Designing an antibody Fv against a Listeria thermonuclease family protein

Target sequence: MIDGDTLILAMGNQQKRVRLLLIDTPESVKPGVSVQPVAKEASDYLKESLTDQDVTYAYDLGNKQDKYGRELCYVFVEGTLVQKDLIERGYGIVRYAEAPNTTYLEELKNAEKIAKEQHFGVWGIDDYVQSKNGDEWFCCKVF

Starting Fv, with heavy (H:) and light (L:) chains each numbered sequentially: VH: QVQLQQSGDDLVKPGASVKLSCKASGYTFTSYNMDWIKQRPGQGLEWIGRIKPKKGKIYYNEIFKGKATLTVDISSSTAYIQLSSLSSEDSAVYFCARYGLLDGYMAYWGQGTSVTVSS VL: DIQMTQSPASLSASVGETVTITCRTSGDIFVNLAWYQQKQGKSPQLLVYNAAFLADGVPSRFSGSGSVTQYTLKISSLQPEDFGNYYCQHNNFKSSTFGGGTKVEIK

The two are predicted to dock like this:
Amino acid sequence: MIDGDTLILAMGNQQKRVRLLLIDTPESVKPGVSVQPVAKEASDYLKESLTDQDVTYAYDLGNKQDKYGRELCYVFVEGTLVQKDLIERGYGIVRYAEAPNTTYLEELKNAEKIAKEQHFGVWGIDDYVQSKNGDEWFCCKVF
Amino acid sequence: QVQLQQSGDDLVKPGASVKLSCKASGYTFTSYNMDWIKQRPGQGLEWIGRIKPKKGKIYYNEIFKGKATLTVDISSSTAYIQLSSLSSEDSAVYFCARYGLLDGYMAYWGQGTSVTVSS
Amino acid sequence: DIQMTQSPASLSASVGETVTITCRTSGDIFVNLAWYQQKQGKSPQLLVYNAAFLADGVPSRFSGSGSVTQYTLKISSLQPEDFGNYYCQHNNFKSSTFGGGTKVEIK
Repeated sequence: MIDGDTLILAMGNQQKRVRLLLIDTPESVKPGVSVQPVAKEASDYLKESLTDQDVTYAYDLGNKQDKYGRELCYVFVEGTLVQKDLIERGYGIVRYAEAPNTTYLEELKNAEKIAKEQHFGVWGIDDYVQSKNGDEWFCCKVF
Repeated sequence: QVQLQQSGDDLVKPGASVKLSCKASGYTFTSYNMDWIKQRPGQGLEWIGRIKPKKGKIYYNEIFKGKATLTVDISSSTAYIQLSSLSSEDSAVYFCARYGLLDGYMAYWGQGTSVTVSS
Repeated sequence: DIQMTQSPASLSASVGETVTITCRTSGDIFVNLAWYQQKQGKSPQLLVYNAAFLADGVPSRFSGSGSVTQYTLKISSLQPEDFGNYYCQHNNFKSSTFGGGTKVEIK
């Protein structure tokens, strides 16, 4: 399964679920709930950007897996950090920063600041990204 | 250092064909795409097509189908464009550029090859 | 099949002035837009990618902005080395389209 922040990657001889470190993206829309066009766009973009590419991954300094058994990784294509590219386009926000899994945190926050100032993607939808005490999340209500 | 070294300029007769080369170095050739761009004297940039070296997939600008043929030689890290049935409209500088969407688009360009079609 | 309309086709400006170049698209390109500078007889050089992000080594007097169908390159405090041609470009995984170009000349 692929959405904007979760992938399936071949890691050695196994396929594993990978959760992208330091990013949250909108979830896919379920029947009967509000449409989240940026969610589909983020998922489609990530899938296209990884198709037929040499993908590499790296763990950070902290836990290598979350409580659901997903691998906590940075993912790279063409020398570029995928989390950063998603954030630059406004397809995701910086989230889930928990030391010591914060090696790229400042780089991602810098990219997020520009995307926010430019109203890219999720930042172009009023009140969609909410924040409190330095934490950010997507509002599940449209209105 | 990423480098794209293009073949030397050509003077050709109408109706002939020419094959231009773009030798890549300083990166893994199969990890990026190669794009070709045409620029007539005093004119803007015109995208010709893109080739994915690893699997040989090619995307053409429709107006260059039948005119341009893109190929690669992975063993020599070289991309090629062949231009057929040359006319004066084909007189231009032809650039290769490495394309990667996650690379900030075309950060690396060859120096260009000038093709002159003269009667 | 995204069409790109770049304006103006040319402009004249003095050193120290601020200029703005606009690129309009026929449909939403979701900030998949780059800006290039080309000096006479040289290859294009990337200035801005993803509409607003400066390429490595590009001076901060260059800035990009815009979304959906309208994008802008701003050059603040023009320098002698900034005169030349500028192109916008839309890319996706299968194709690319360049704008018609803007010539920035010294007044």

Every structure and outcome here is a model's prediction, and none comes from an experiment.

Does H:p.Tyr32Asp sacrifice binding strength relative to the starting design, our incumbent?

Result: Yes, predicted strength falls, and the incumbent stays. In CDR-H1, H:Tyr32 lies against the target's Glu78 and hydrogen-bonds to its backbone. The candidate has no reliable pose, but aspartate removes the ring and would plausibly repel that glutamate.

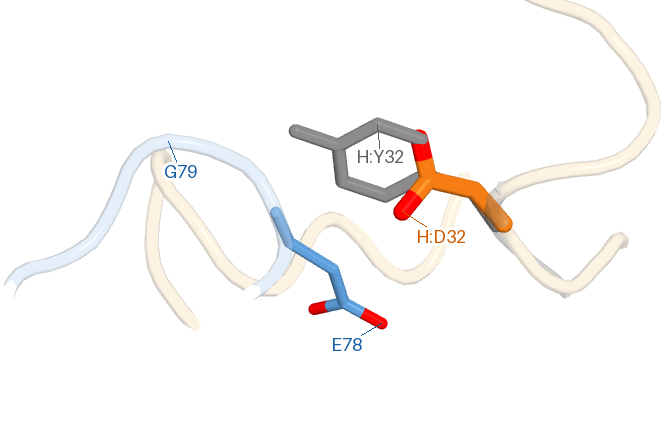
H:p.Tyr32Asp is overlaid on the earlier pose near Glu78 and Gly79, with the old side chain gray, the new one orange and target residues blue. Throughout, dashed lines are the polar contacts of just the one model drawn; the text follows the consensus of the predictions, so the two can differ.

How does the H:p.Gly100Lys candidate bind compared with the incumbent?

Result: It is predicted to bind far more tightly and becomes the incumbent. In CDR-H3, glycine only grazes Glu78, whereas lysine hydrogen-bonds to the target's Thr80. H:Leu101 gains contact with Gln53 and a backbone hydrogen bond to Glu78, although H:Leu102 loses its backbone bond to Thr80 and H:Asp103 approaches the like-charged Asp85. A long, positive side chain probably suits this acidic neighbourhood.

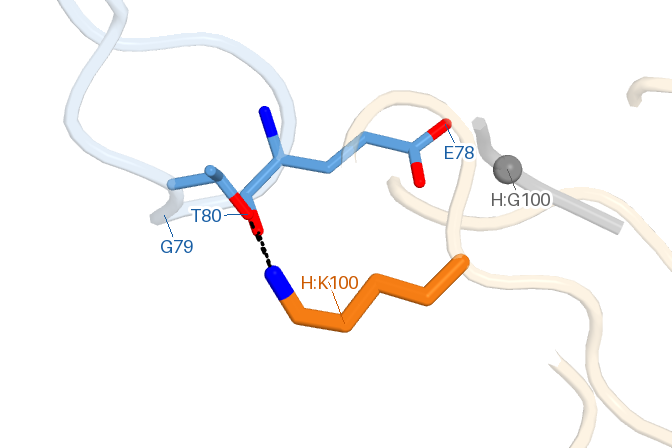
H:p.Gly100Lys is shown with target Glu78, Gly79 and Thr80.

What is the binding outcome of H:p.Lys55Arg?

Result: No meaningful shift is predicted, so lysine stays. In the incumbent, this CDR-H2 residue just brushes the target's Asp52. Arginine rests against Asp52 and hydrogen-bonds to its backbone, but the closer contact brings no evident benefit.

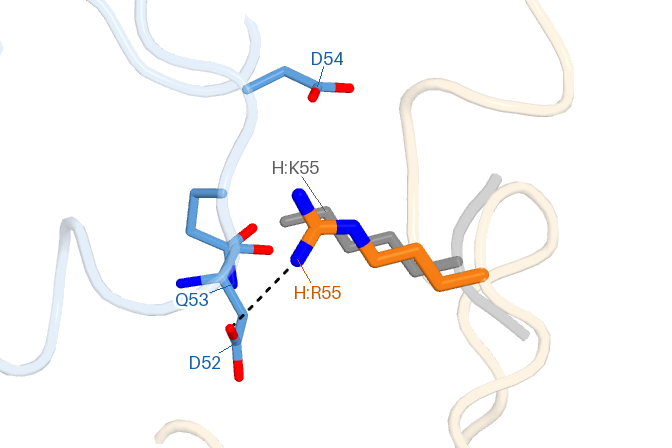
H:p.Lys55Arg is shown with target Asp52, Gln53 and Asp54.

Would the H:p.Lys55His candidate bind less well than the incumbent?

Result: No, about as well in the model, and it is not adopted. Histidine skims Asp52 and Asp54, much as lysine skims Asp52. With lysine, arginine and histidine faring alike, this position appears to contribute little.

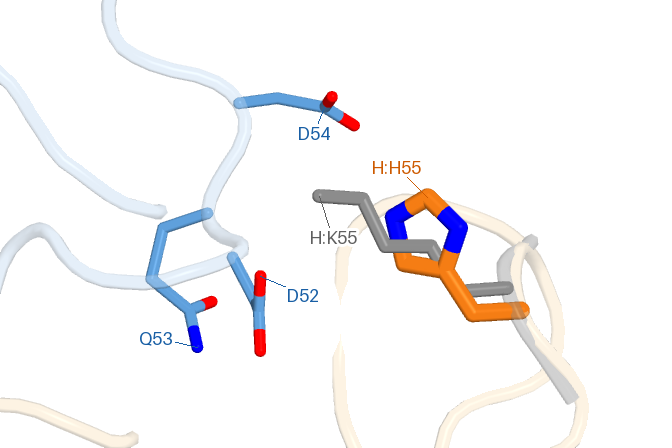
H:p.Lys55His is shown with target Asp52, Gln53 and Asp54.

Does the L:p.Phe53Ser candidate bind more tightly than the incumbent?

Result: No, predicted binding is far weaker, and phenylalanine stays. This CDR-L2 ring sits against Glu88, Ala111 and Ile114 on the target's helices. The model cannot place the candidate with confidence; small, polar serine probably leaves that largely nonpolar patch uncovered.

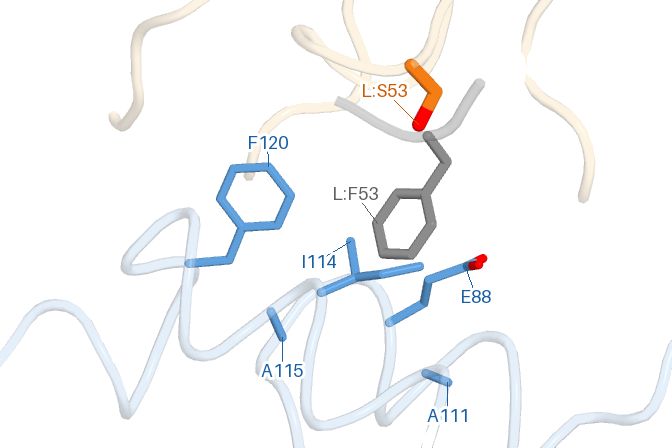
L:p.Phe53Ser is shown with target Glu88, Ala111, Ile114, Ala115 and Phe120.

Does H:p.Tyr32His sacrifice binding strength?

Result: No, predicted strength is preserved, and the incumbent is unchanged. Histidine touches Glu78 more lightly than tyrosine, while H:Leu101 settles against Glu78 but loses its backbone bond there. Given the aspartate result, an uncharged ring may be enough at H:32. The H:Lys100 bond to Thr80 also disappears, suggesting that this bond alone does not explain lysine's benefit.

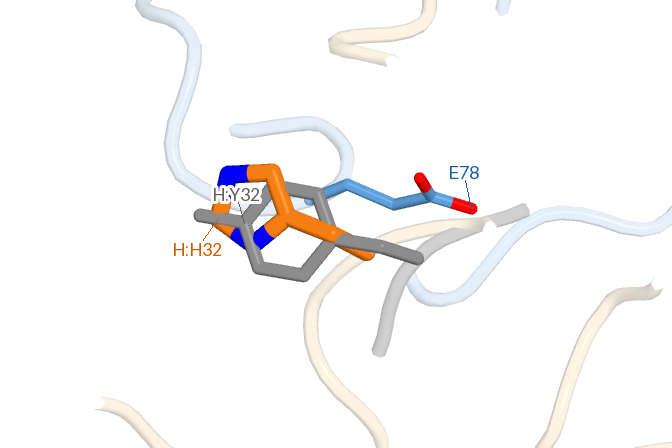
H:p.Tyr32His is shown with target Glu78.

How does the L:p.Asn50Trp candidate bind compared with the incumbent?

Result: It is expected to bind far more weakly and is dropped. L:Asn50, in CDR-L2, hydrogen-bonds to the target's helical Glu88 and Arg89, its amide being both a donor and an acceptor. No dependable pose emerges with tryptophan, which is probably too bulky and cannot fill both roles.

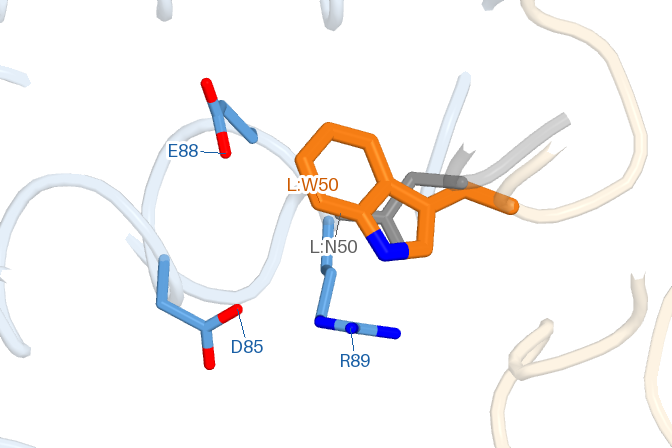
L:p.Asn50Trp is shown with target Asp85, Glu88 and Arg89.

What is the binding outcome of combining H:p.Ser31Arg, L:p.Phe30Tyr and L:p.Val31Tyr?

Result: A large predicted reduction, so none is kept. In CDR-H1, serine grazes Glu78, and arginine only grazes Glu78 and Gly79. In CDR-L1, L:Tyr30 keeps phenylalanine's faint contact with Arg89 but not with Tyr91. L:Val31 nestles against Arg89 and Phe120, whereas tyrosine retains only Phe120. Poorer packing around Arg89 may contribute, but these modest changes hardly explain so large a drop, and no mutation can be singled out.

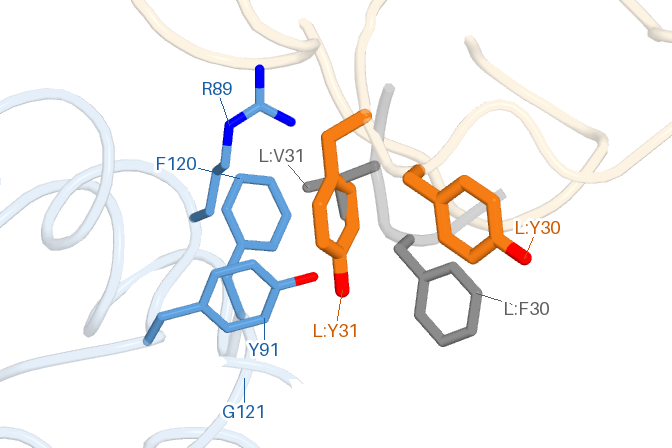
L:p.Val31Tyr and L:p.Phe30Tyr are shown with target Arg89, Tyr91, Phe120 and Gly121.

Would a candidate with H:p.Ser31Asp, H:p.Lys100Asn and L:p.Ala52Phe bind less well than the incumbent?

Result: Yes, far less well by prediction, and the incumbent stands. The pose is uncertain, and each mutation is a possible cause. Aspartate brings negative charge where serine brushes Glu78, asparagine replaces the lysine bonded to Thr80, and phenylalanine may crowd the spot where L:Ala52 of CDR-L2 meets Gln118 and Phe120.

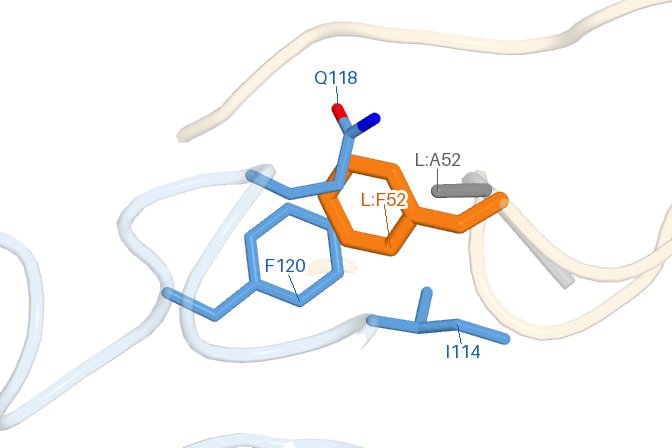
L:p.Ala52Phe is overlaid on the earlier pose near target Ile114, Gln118 and Phe120.

Does a candidate with H:p.Leu101Arg, L:p.Val31Asn and L:p.Asn50Asp bind more tightly than the incumbent?

Result: No, it is predicted to bind far less tightly and is set aside. H:Leu101 contacts Gln53 and the loop residue Glu78, L:Val31 covers Arg89 and Phe120, and L:Asn50 bonds to Glu88 and Arg89. No trustworthy pose shows what replaces these contacts. Aspartate might repel Glu88, and asparagine may suit Phe120 less than valine does, but the effects cannot be separated.

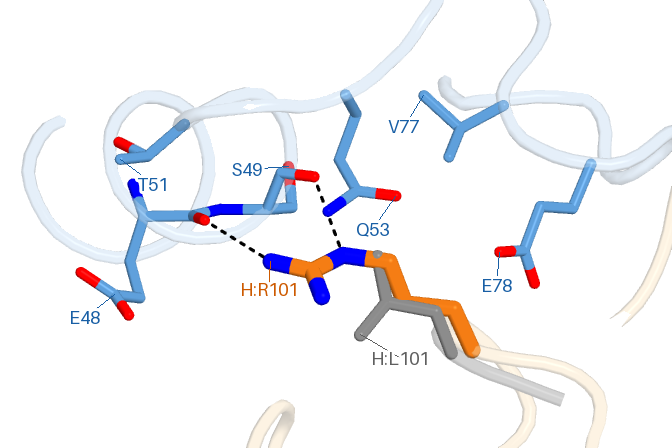
H:p.Leu101Arg is shown with target Glu48, Ser49, Thr51, Gln53, Val77 and Glu78.

Does L:p.Asn32Tyr sacrifice binding strength?

Result: Yes, the model predicts a loss, so asparagine remains. L:Asn32 in CDR-L1 hydrogen-bonds to Arg89, while tyrosine merely leans against it. H:Tyr32 also loses its packing with Glu78, and H:Leu101 its backbone bond there. The larger ring may both cost a polar contact and nudge the heavy chain out of place.

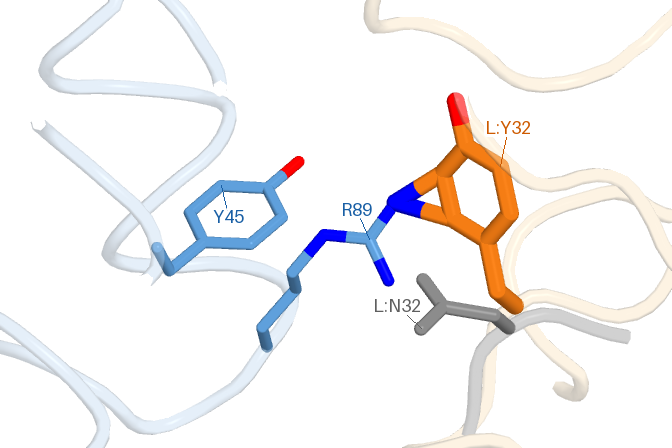
L:p.Asn32Tyr is shown with target Tyr45 and Arg89.

How does a candidate with H:p.Leu102Phe, L:p.Asn50Tyr and L:p.Phe53Tyr bind compared with the incumbent?

Result: Far more weakly, according to the model, and it is discarded. H:Leu102 in CDR-H3 fits among Ser49, Val77, Thr80, Val82 and Asp85, with backbone hydrogen bonds to Tyr45 and Arg89. The candidate's placement is unresolved. Phenylalanine could overfill that site, L:Tyr50 could disrupt the bonds to Glu88 and Arg89, or L:Tyr53 could push a hydroxyl toward Ala111 and Ile114.

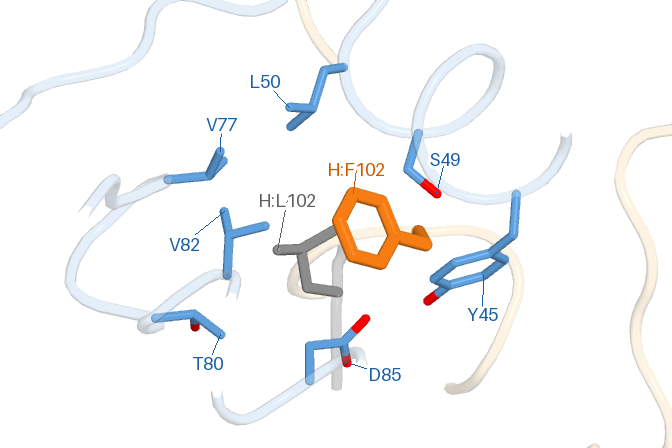
H:p.Leu102Phe is shown with target Tyr45, Ser49, Leu50, Val77, Thr80, Val82 and Asp85.

What is the binding outcome of L:p.Phe53Asn?

Result: A large reduction is predicted, and the incumbent holds. The ring that covers Glu88, Ala111 and Ile114 is gone, and no convincing pose is found. Asparagine fares like serine, supporting the inference that this patch needs a large hydrophobic partner.

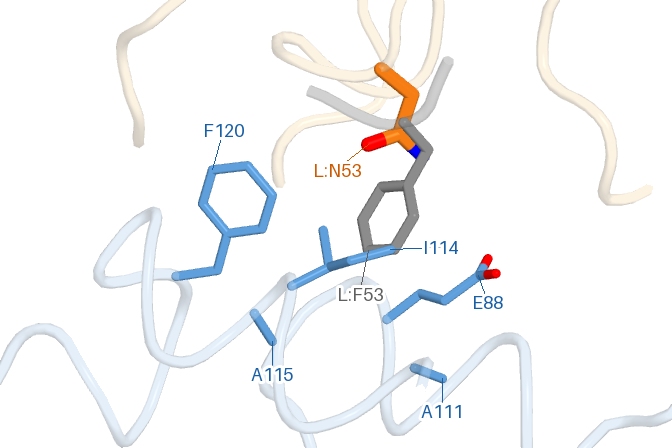
L:p.Phe53Asn is shown with target Glu88, Ala111, Ile114, Ala115 and Phe120.

Would the H:p.Leu102Val candidate bind less well than the incumbent?

Result: No, it is expected to bind about as well, and leucine is retained. Valine gives up Ser49 and Val82 but still meets Val77, Thr80 and Asp85. Its backbone keeps the bonds to Tyr45 and Arg89 and adds one to Glu78. A smaller aliphatic side chain thus seems sufficient.

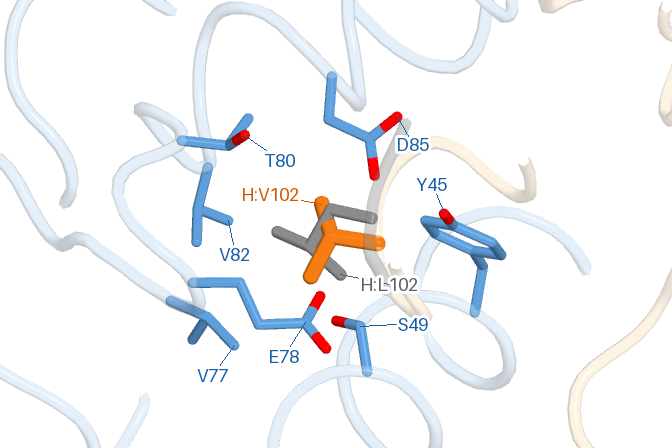
H:p.Leu102Val is shown with target Tyr45, Ser49, Val77, Glu78, Thr80, Val82 and Asp85.

Does a candidate with H:p.Lys54Tyr, L:p.Ala52Leu and L:p.Phe93Lys bind more tightly than the incumbent?

Result: No, computed binding is far weaker, and nothing carries forward. Tyrosine cannot reproduce the CDR-H2 salt bridge from H:Lys54 to Asp54, leucine adds bulk beside Gln118 and Phe120, and lysine removes the CDR-L3 ring resting on Tyr45, Glu48 and Ser49. The pose is doubtful, and any of these changes could be responsible.

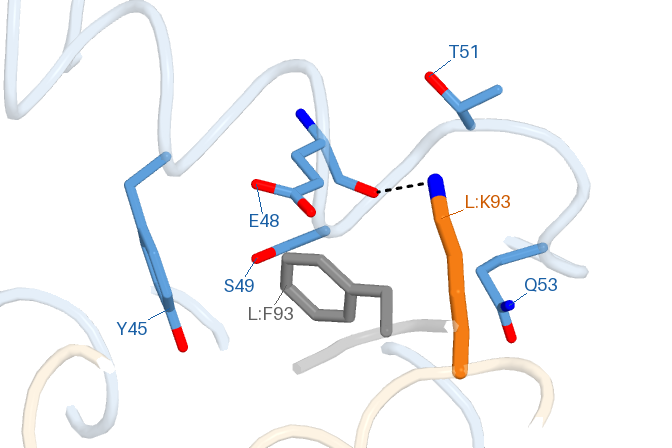
L:p.Phe93Lys is shown with target Tyr45, Glu48, Ser49, Thr51 and Gln53.

Does L:p.Ala52Gln sacrifice binding strength?

Result: Yes, predicted strength drops sharply, so alanine stays. Its methyl group tucks against Gln118 and Phe120, while the glutamine candidate cannot be positioned reliably. Space here is probably tight, which also fits the combinations containing phenylalanine or leucine at L:52.

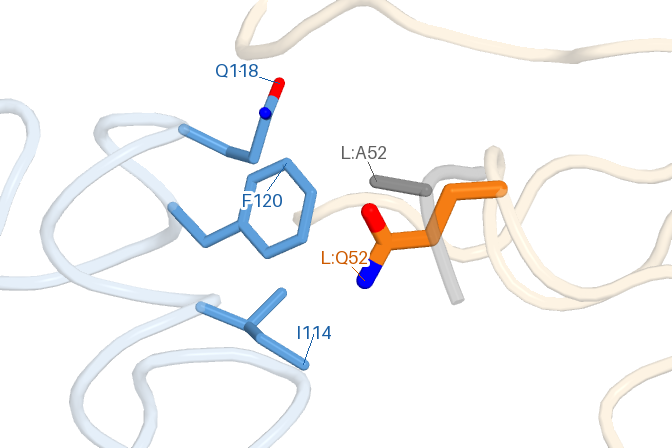
L:p.Ala52Gln is shown with target Ile114, Gln118 and Phe120.

How does a candidate with H:p.Tyr32Phe, H:p.Leu101Arg and H:p.Asp103Glu bind compared with the incumbent?

Result: It is predicted to bind more tightly and becomes the incumbent. Phenylalanine maintains the ring contact with Glu78. H:Arg101 keeps leucine's contacts with Gln53 and Glu78, and also lies along Ser49 and hydrogen-bonds to the backbone of Glu48 and Ser49. In CDR-H3, H:Asp103 sits near the like-charged Asp85 and Glu88. The longer glutamate forms a salt bridge with Lys84, rests against Thr80, Asp85 and Glu88, and makes a backbone bond to Asp85, though repulsion from Glu88 may persist.

Elsewhere, H:Lys100 closes up against Thr80, L:Asn50 gains a hydrogen bond to Asp85, and H:Leu102 loses touch with Ser49. Longer polar reach plausibly helps, but no single mutation can take the credit. H:Arg101 also appears in the earlier combination with L:Asn31 and L:Asp50, which suggests that those light-chain changes contribute to the loss there.

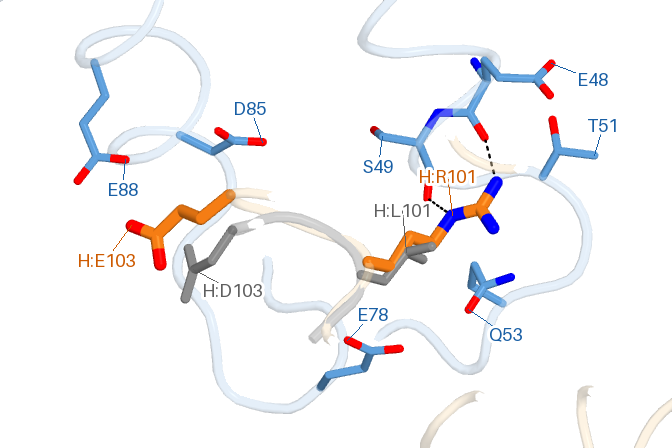
H:p.Leu101Arg and H:p.Asp103Glu are shown with target Glu48, Ser49, Thr51, Gln53, Glu78, Asp85 and Glu88.

The best design overall carries H:p.Tyr32Phe, H:p.Gly100Lys, H:p.Leu101Arg and H:p.Asp103Glu. It has a confidently modelled interface and is predicted to bind far better than the start.

Final sequence: VH: QVQLQQSGDDLVKPGASVKLSCKASGYTFTSFNMDWIKQRPGQGLEWIGRIKPKKGKIYYNEIFKGKATLTVDISSSTAYIQLSSLSSEDSAVYFCARYKRLEGYMAYWGQGTSVTVSS VL: DIQMTQSPASLSASVGETVTITCRTSGDIFVNLAWYQQKQGKSPQLLVYNAAFLADGVPSRFSGSGSVTQYTLKISSLQPEDFGNYYCQHNNFKSSTFGGGTKVEIK

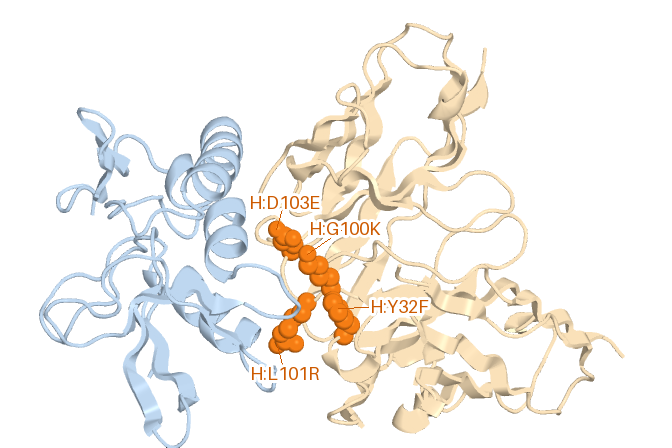
The final complex is shown with the target pale blue, the binder pale orange and side chains that differ from the start as orange spheres.

For this target, the predictions favor long, charged side chains in CDR-H3: lysine at H:100 near Thr80 and, with support only as a combination, arginine at H:101 and glutamate at H:103. They favor leucine or valine at H:102 and an uncharged ring at H:32, while H:55 is permissive. In the light chain, they favor phenylalanine at L:53 over Ala111 and Ile114, little alanine at L:52 beside Phe120, and asparagines at L:32 and L:50 to hydrogen-bond with Arg89 and, from L:50, Glu88. H:Lys54, L:Val31 and L:Phe93 also make modelled contacts worth preserving, though none is tested alone. The predictions argue against aspartate at H:32, small polar residues at L:53, and added bulk at L:32, L:50 or L:52.